# Fitting a minibinder to the exodeoxyribonuclease 7 small subunit

The surface this binder covers is a long, mostly helical stretch of the exodeoxyribonuclease 7 small subunit from Pseudomonadota, where nonpolar side chains mingle with charged ones. The 68-residue binder lays its first helix along it. All structures here are modeled, so read every binding effect as a prediction.

Target sequence: MSADVKAMSFEDALRELEQVVGKLERGEVPLDDSIALYERGAKLKKRCEAKLKEAEEKVAKLTLDGDGQPTGTEPLDG

Starting binder: QSVKLHKKKIKLQKKNLNIKFKLIFKIVKAREDDDDDEDEEEIEELKEQLKESKSELREVRKEIKAAQ

Folding the sequences together gives this model.
């Protein structure tokens, strides 16, 4: 089911992107299907990028805010 | 150290993603243009880059699992 890429998890989007690569590498698809796969791949890439940006921001905030809920500073001493 | 490893993982995931999409683009472009010589060489180079980058990611995943 490839209905709504914007709702896909990172793992699902990445898995489908890898399937697109595999199909194209094998060269077993007609040109029209190749163009459709490229367009789908662009959407999947964009979704993966969005999820990676979210993950990057979460990791960067682990020492500042913890889980991104607490506000303010945490000047513990160190 | 966990934070540093997860940052490294994300960086490699971004790299792999970019390589995969470049590969998709070049393969489709090569089929559209019928210009095989230069596109085939670029495709093969991208496949090698992807192979190396996947190996790097696999190593980082091992480190993260060992640190759990």
């Amino acid at each position: 089911m490839s209905a709504d890429v914007k709702a896909m998890s990172f793992e699902d989007a990445l898995r489908e992107l890898e399937q697109v690569v595999g199909k194209l590498e094998r060269g077993e698809v007609p040109l029209d299907d190749s163009i459709a796969l490229y367009e789908r791949g662009a959407k999947l890439k964009k979704r993966c990028e969005a999820k990676l940006k979210e993950a990057e921001e979460k990791v960067a905030k682990l020492t500042l805010d913890g889980d991104g809920q607490p506000t303010g500073t945490e000047p513990l001493d160190g | 150290q966990s934070v540093k490893l997860h940052k490294k993982k994300i960086k490699l995931q971004k790299k792999n993603l970019n390589i995969k999409f470049k590969l998709i683009f070049k393969i489709v472009k090569a089929r559209e243009d019928d210009d095989d010589d230069e596109d085939e060489e670029e495709i093969e180079e991208l496949k090698e880059q992807l192979k190396e980058s996947k190996s790097e990611l696999r190593e980082v995943r091992k480190e993260i699992k060992a640190a759990q």

Each mutant is made from, and compared with, the incumbent, the best design so far. Residues belong to the binder unless marked as the target's.

## The central nonpolar patch

Phe25 rests against target Tyr38. Is Phe25Trp expected to keep, gain or lose binding?

Result: Likely to keep it, and the incumbent stays. The larger ring finds only the same tyrosine.

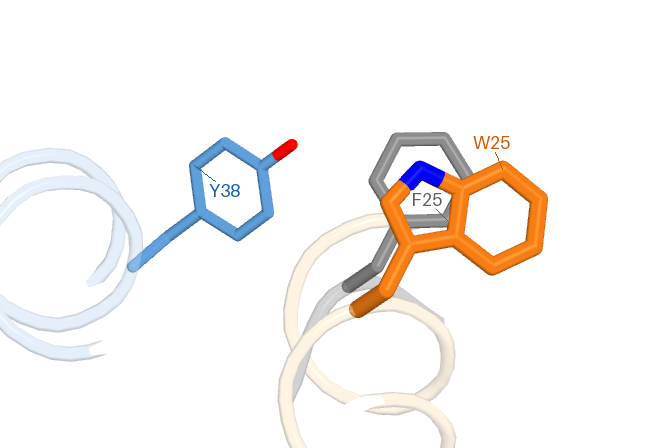
Phe25Trp beside target Tyr38, with the old side chain gray, the new one orange and the target blue. Here and below, any dashes link polar atoms that lie close in one sampled model; the discussion ignores those that don't recur across predictions.

Lys20 forms a salt bridge with target Glu18, while Arg31 hydrogen-bonds to target Ser34 and the target Val29 backbone. Is Lys20Leu+Arg31Ile predicted to be a poorer binder?

Result: No, a better one, and it becomes the incumbent. Leu20 meets target Leu17 and Glu18, and Ile31 meets target Leu31. Burying nonpolar surface may outweigh the lost polar bonds, though neither mutation is tested alone.

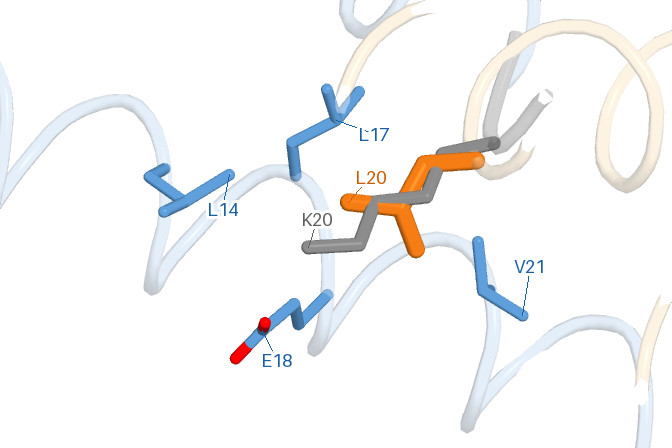
Lys20Leu near target Leu17, Glu18 and Val21.

Lys7 touches target Val59, and Ile24 nestles among target Leu17, Val20, Val21, Leu24 and Tyr38. With Lys7Thr+Ile24Trp, does the binder hold on any differently?

Result: Yes, its predicted hold is far weaker. Thr7 only grazes target Val59. Trp24 reaches target Gly41 and Ala42, while Phe21 loses target Tyr38 and Gly41, suggesting that the bulky indole crowds its neighbor.

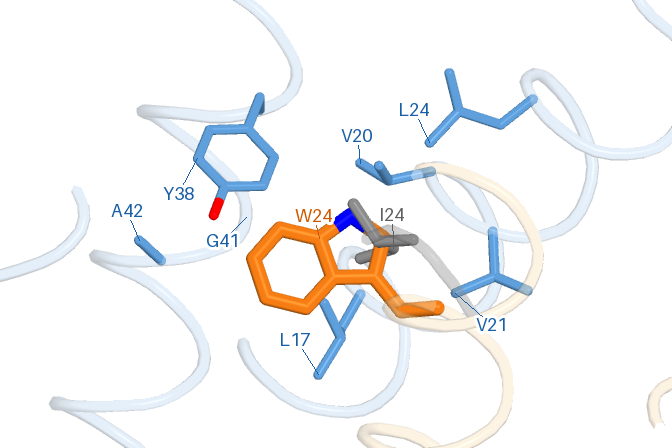
Ile24Trp among target Val21, Tyr38, Gly41 and Ala42.

## The flanks of the patch

Leu17 contacts target Lys45, Cys48 and Glu49, and Lys54, on the second helix, pairs with target Glu18. What happens with Leu17Gln+Lys54Val?

Result: Predicted binding weakens. Gln17 keeps only target Cys48, and Val54 has no lasting partner, although Arg61 gains a salt bridge to target Glu11. Either the added polarity at 17 or the lost charge at 54 could be responsible.

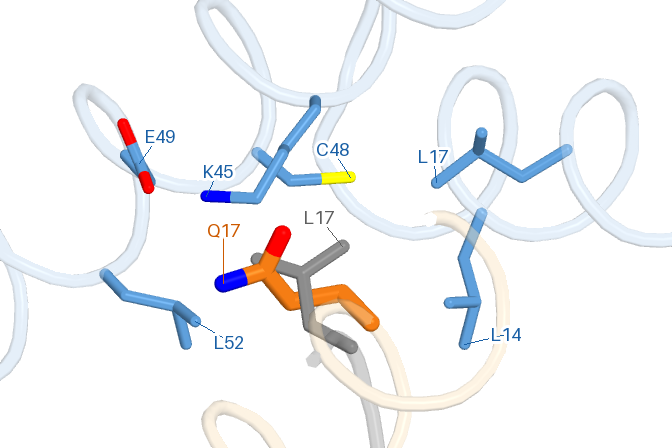
Leu17Gln near target Lys45, Cys48 and Glu49.

Lys9 hydrogen-bonds to the backbone of target Leu76, in a loop, while second-helix Ile64 has no regular partner. Is Lys9Gln+Ile64Phe predicted to strengthen or weaken binding?

Result: Predicted to weaken it. Neither new residue engages the target consistently, so the missing hydrogen bond is a plausible cause.

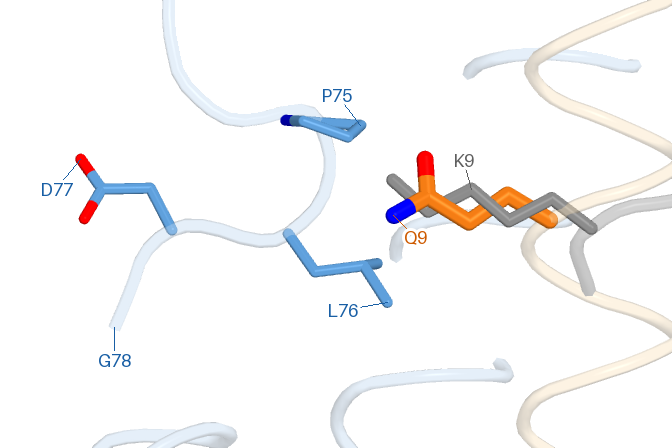
Lys9Gln beside target Pro75, Leu76 and Asp77.

Glu32 brushes target Leu31, and terminal Gln68 makes no lasting contact. If we introduce Glu32Arg+Gln68Glu, does binding go down?

Result: No, it is predicted to hold steady, and neither mutation is kept. Arg32 leans more fully on target Leu31, apparently to little effect, while Glu68 stays unengaged.

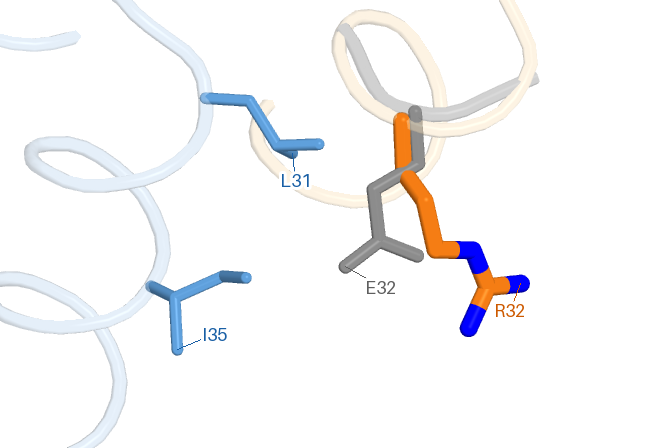
Glu32Arg near target Leu31 and Ile35.

Gln13 touches target Phe10 and Leu52, and Phe21 lies across target Tyr38, Gly41, Ala42 and Lys45. Should we expect Gln13Ser+Phe21Tyr to keep, gain or lose binding?

Result: Likely to lose binding. Ser13 gives up target Leu52. Tyr21 hydrogen-bonds to target Tyr38 and keeps target Lys45, but leaves target Gly41 and Ala42. Those small residues may offer a shelf better suited to a ring without a hydroxyl, though the shorter serine could also cost binding.

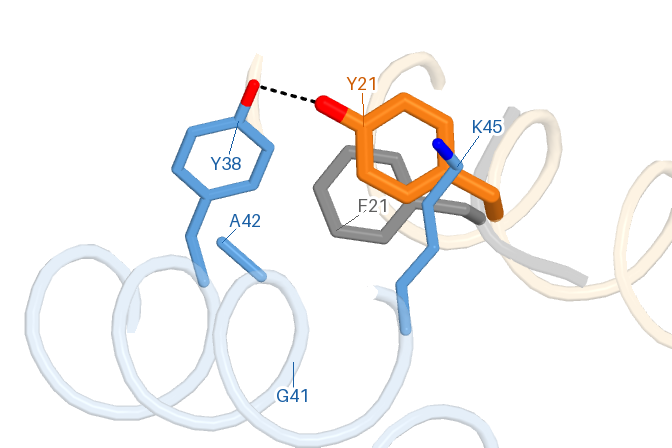
Phe21Tyr against target Tyr38, Gly41, Ala42 and Lys45.

## The ends of the binding helix

Gln1 has no regular partner, and Val3 skims target Val59 and Thr63. Is Gln1Ser+Val3Ile a poorer binder than the incumbent?

Result: No, it is predicted to bind better, and both mutations carry forward. Ile3 reaches target Leu62 while Ser1 remains free. The longer nonpolar side chain may help, but its effect is not isolated.

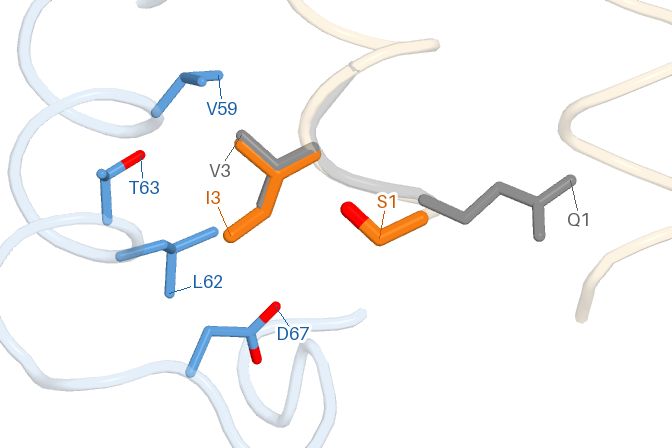
Gln1Ser+Val3Ile with target Val59, Leu62 and Thr63.

In this incumbent, Glu32 rests on target Leu31. If we swap in Glu32Val, does the hold change?

Result: Not really; the modeled hold is about the same, so Glu32 stays. Val32 meets the same leucine, and Ile27 loses target Glu25. The negative charge seems dispensable.

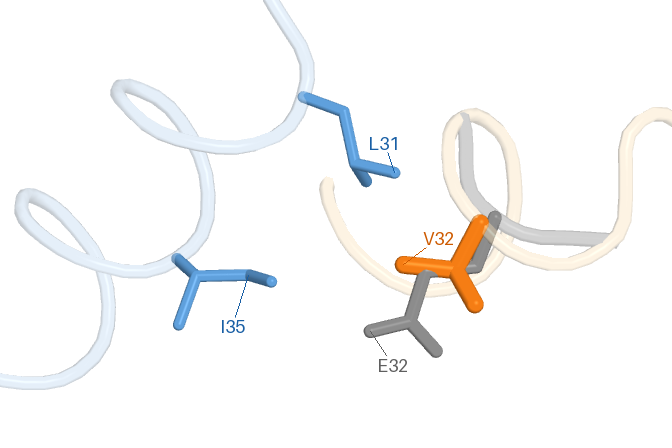
Glu32Val near target Leu31 and Ile35.

## Along the helix face

Gln13 sits against target Phe10 and Leu52, and Glu32 against target Leu31. What happens if we go with Gln13Phe+Glu32Gln?

Result: Predicted binding is roughly unchanged, and the incumbent stands. Phe13 adds target Leu14 and Leu76, Gln32 keeps target Leu31, and Lys9 gains a salt bridge to target Glu74. The contacts do not explain the lack of benefit.

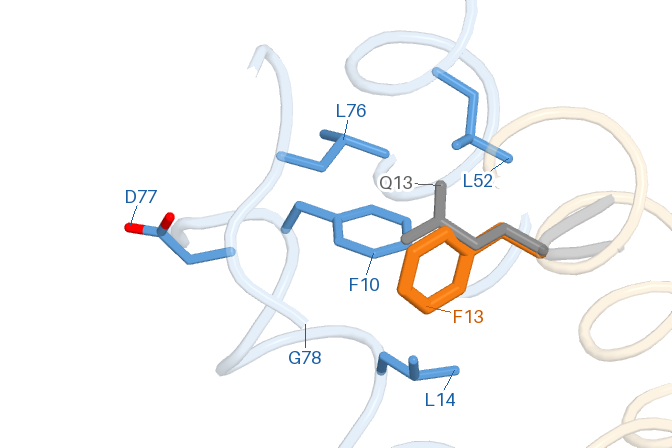
Gln13Phe among target Phe10, Leu14, Leu52 and Leu76.

Lys14 touches target Leu52 and forms a salt bridge with target Glu56, while Ile27 contacts target Leu24 and Glu25. Is Lys14Asn+Ile27Trp predicted to strengthen or weaken binding?

Result: Predicted to weaken it greatly. The binder sits differently, with Asn14 against target Lys45 and Trp27 lacking a stable partner. Losing the charge pair, adding bulk, or both may upset the original fit.

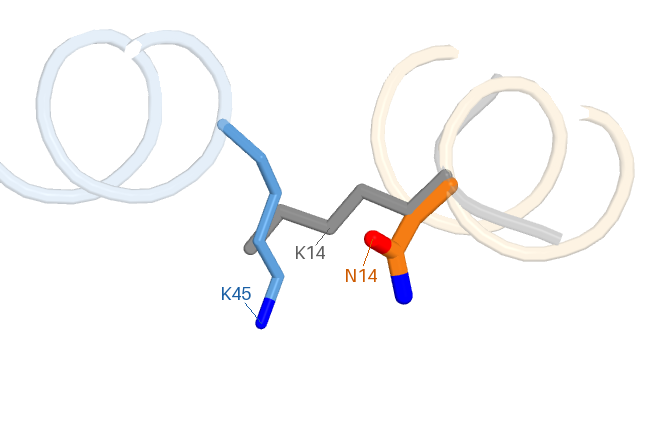
Lys14Asn near target Lys45, with the incumbent superimposed on the mutant's pose.

Gln13 still meets target Phe10 and Leu52, and Glu32 target Leu31. So if we introduce Gln13Met+Glu32Arg, does binding go down?

Result: Yes, predicted binding drops sharply. The binder cannot be placed reliably, so no contacts explain the drop. Arg32 is tolerated in an earlier pairing, which casts suspicion on Met13 or the combination.

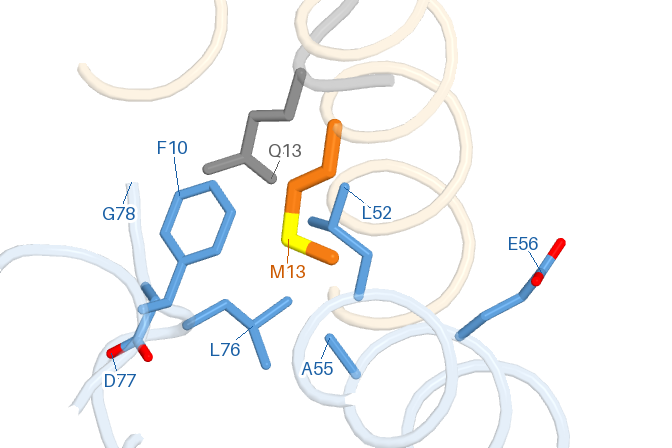
Gln13Met near target Phe10 and Leu52, with the mutant superimposed on the incumbent's pose.

Leu17 lies against target Lys45, Cys48 and Glu49. Is Leu17Val expected to keep, gain or lose binding?

Result: Likely to gain binding, making this the incumbent. Val17 trades target Glu49 for target Phe10, Leu20 gains target Val21, and Ile27 loses target Glu25. A compact nonpolar side chain seems to fit best, consistent with the earlier glutamine mutant.

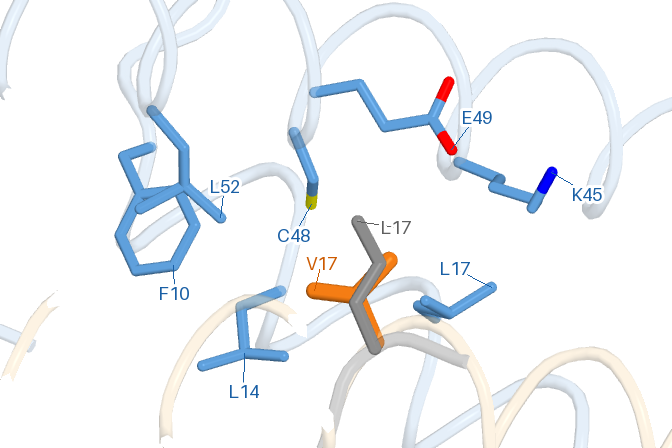
Leu17Val among target Phe10, Lys45 and Cys48.

His6 grazes target Val59, and Ile31 contacts target Leu31. Is His6Phe+Ile31Thr a poorer binder?

Result: No, it is predicted to be equivalent, and is not adopted. Phe6 reaches target Pro70, Glu74 and Pro75, while Thr31 only brushes target Val29 and Ser34. A gain may cancel a loss, or both changes may matter little.

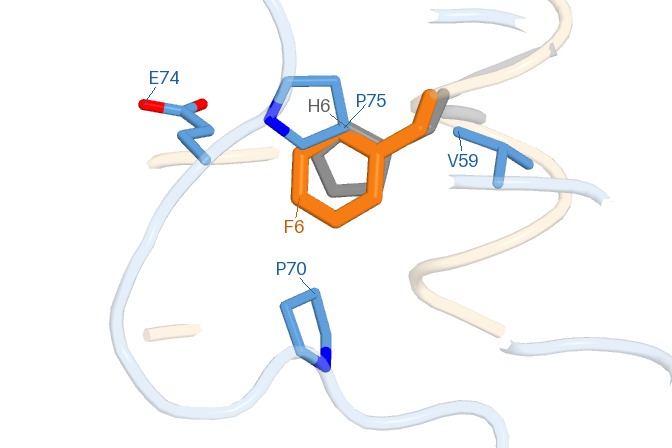
His6Phe near target Val59, Pro70, Glu74 and Pro75.

Ile24 sits among target Leu17, Val20, Val21, Leu24 and Tyr38, and second-helix Lys47 pairs with target Glu25. Does Ile24Val+Lys47Arg hold on any differently?

Result: Not really; predicted binding is similar, and the incumbent remains. Val24 keeps target Val20, Leu24 and Tyr38, and Arg47 preserves the salt bridge. These conservative changes apparently retain enough of the fit.

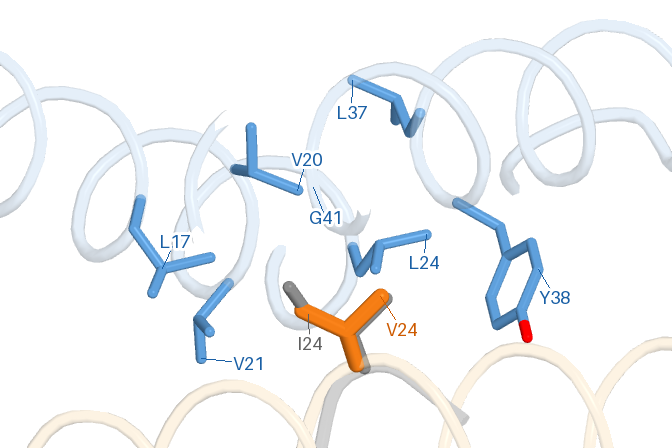
Ile24Val among target Val20, Leu24 and Tyr38.

Lys7 rests on target Val59. What happens to binding with Lys7Val?

Result: Little changes in the prediction, so Lys7 stays. Val7 makes only glancing contact with target Val59, like Thr7 before it, which points to Trp24 as the likelier cause of that mutant's large loss.

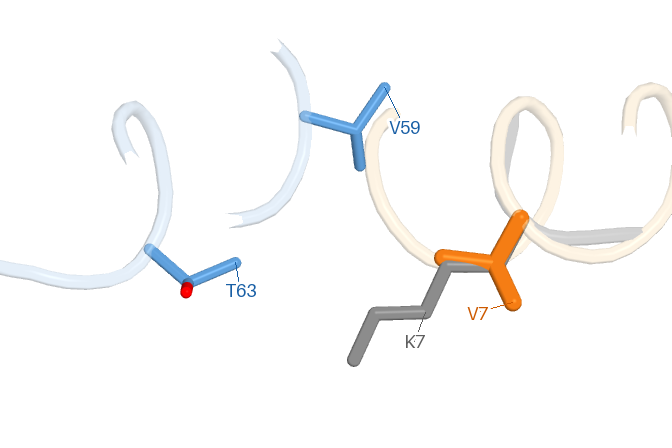
Lys7Val near target Val59 and Thr63.

## The whole interface

The best design carries Gln1Ser+Val3Ile+Leu17Val+Lys20Leu+Arg31Ile. Its interface is confidently modeled, and it is predicted to bind far better than the start.

Final binder: SSIKLHKKKIKLQKKNVNILFKLIFKIVKAIEDDDDDEDEEEIEELKEQLKESKSELREVRKEIKAAQ

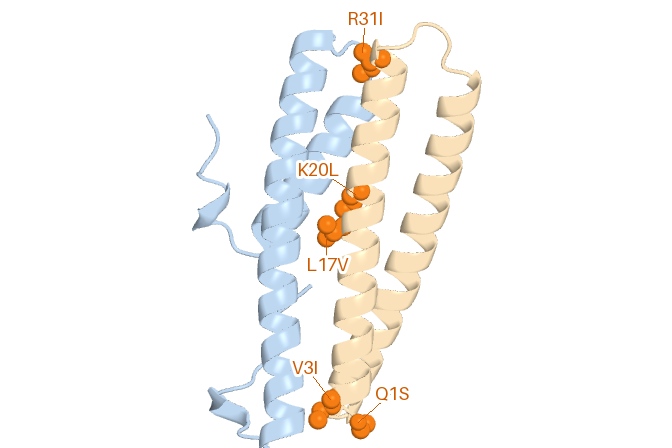
The final complex, with the target pale blue, the binder pale orange and the mutated side chains as orange spheres.

The predictions favor a nonpolar stripe along the first helix: compact Val17 by target Phe10 and Cys48, Phe21 over target Gly41 and Ala42, and isoleucine or valine at 24 beside target Tyr38. Ile10, Phe25, Ile27 and Val28 extend this stripe. Leu20 and Ile31 are favored as a pair, as are Ser1 and Ile3, although Ile3 is not among the final model's firm contacts.

Around the stripe, the favored designs keep Lys9 and set positive charges at 14, 47 and 54 against target Glu56, Glu25 and Glu18, respectively. Extra aromatic bulk at 6, 13 or 25 shows no clear benefit. On the evidence of paired mutations, the predictions caution against tryptophan at 24 or 27, glutamine at 17, tyrosine at 21, serine or methionine at 13, and removing the lysines at 9, 14 or 54.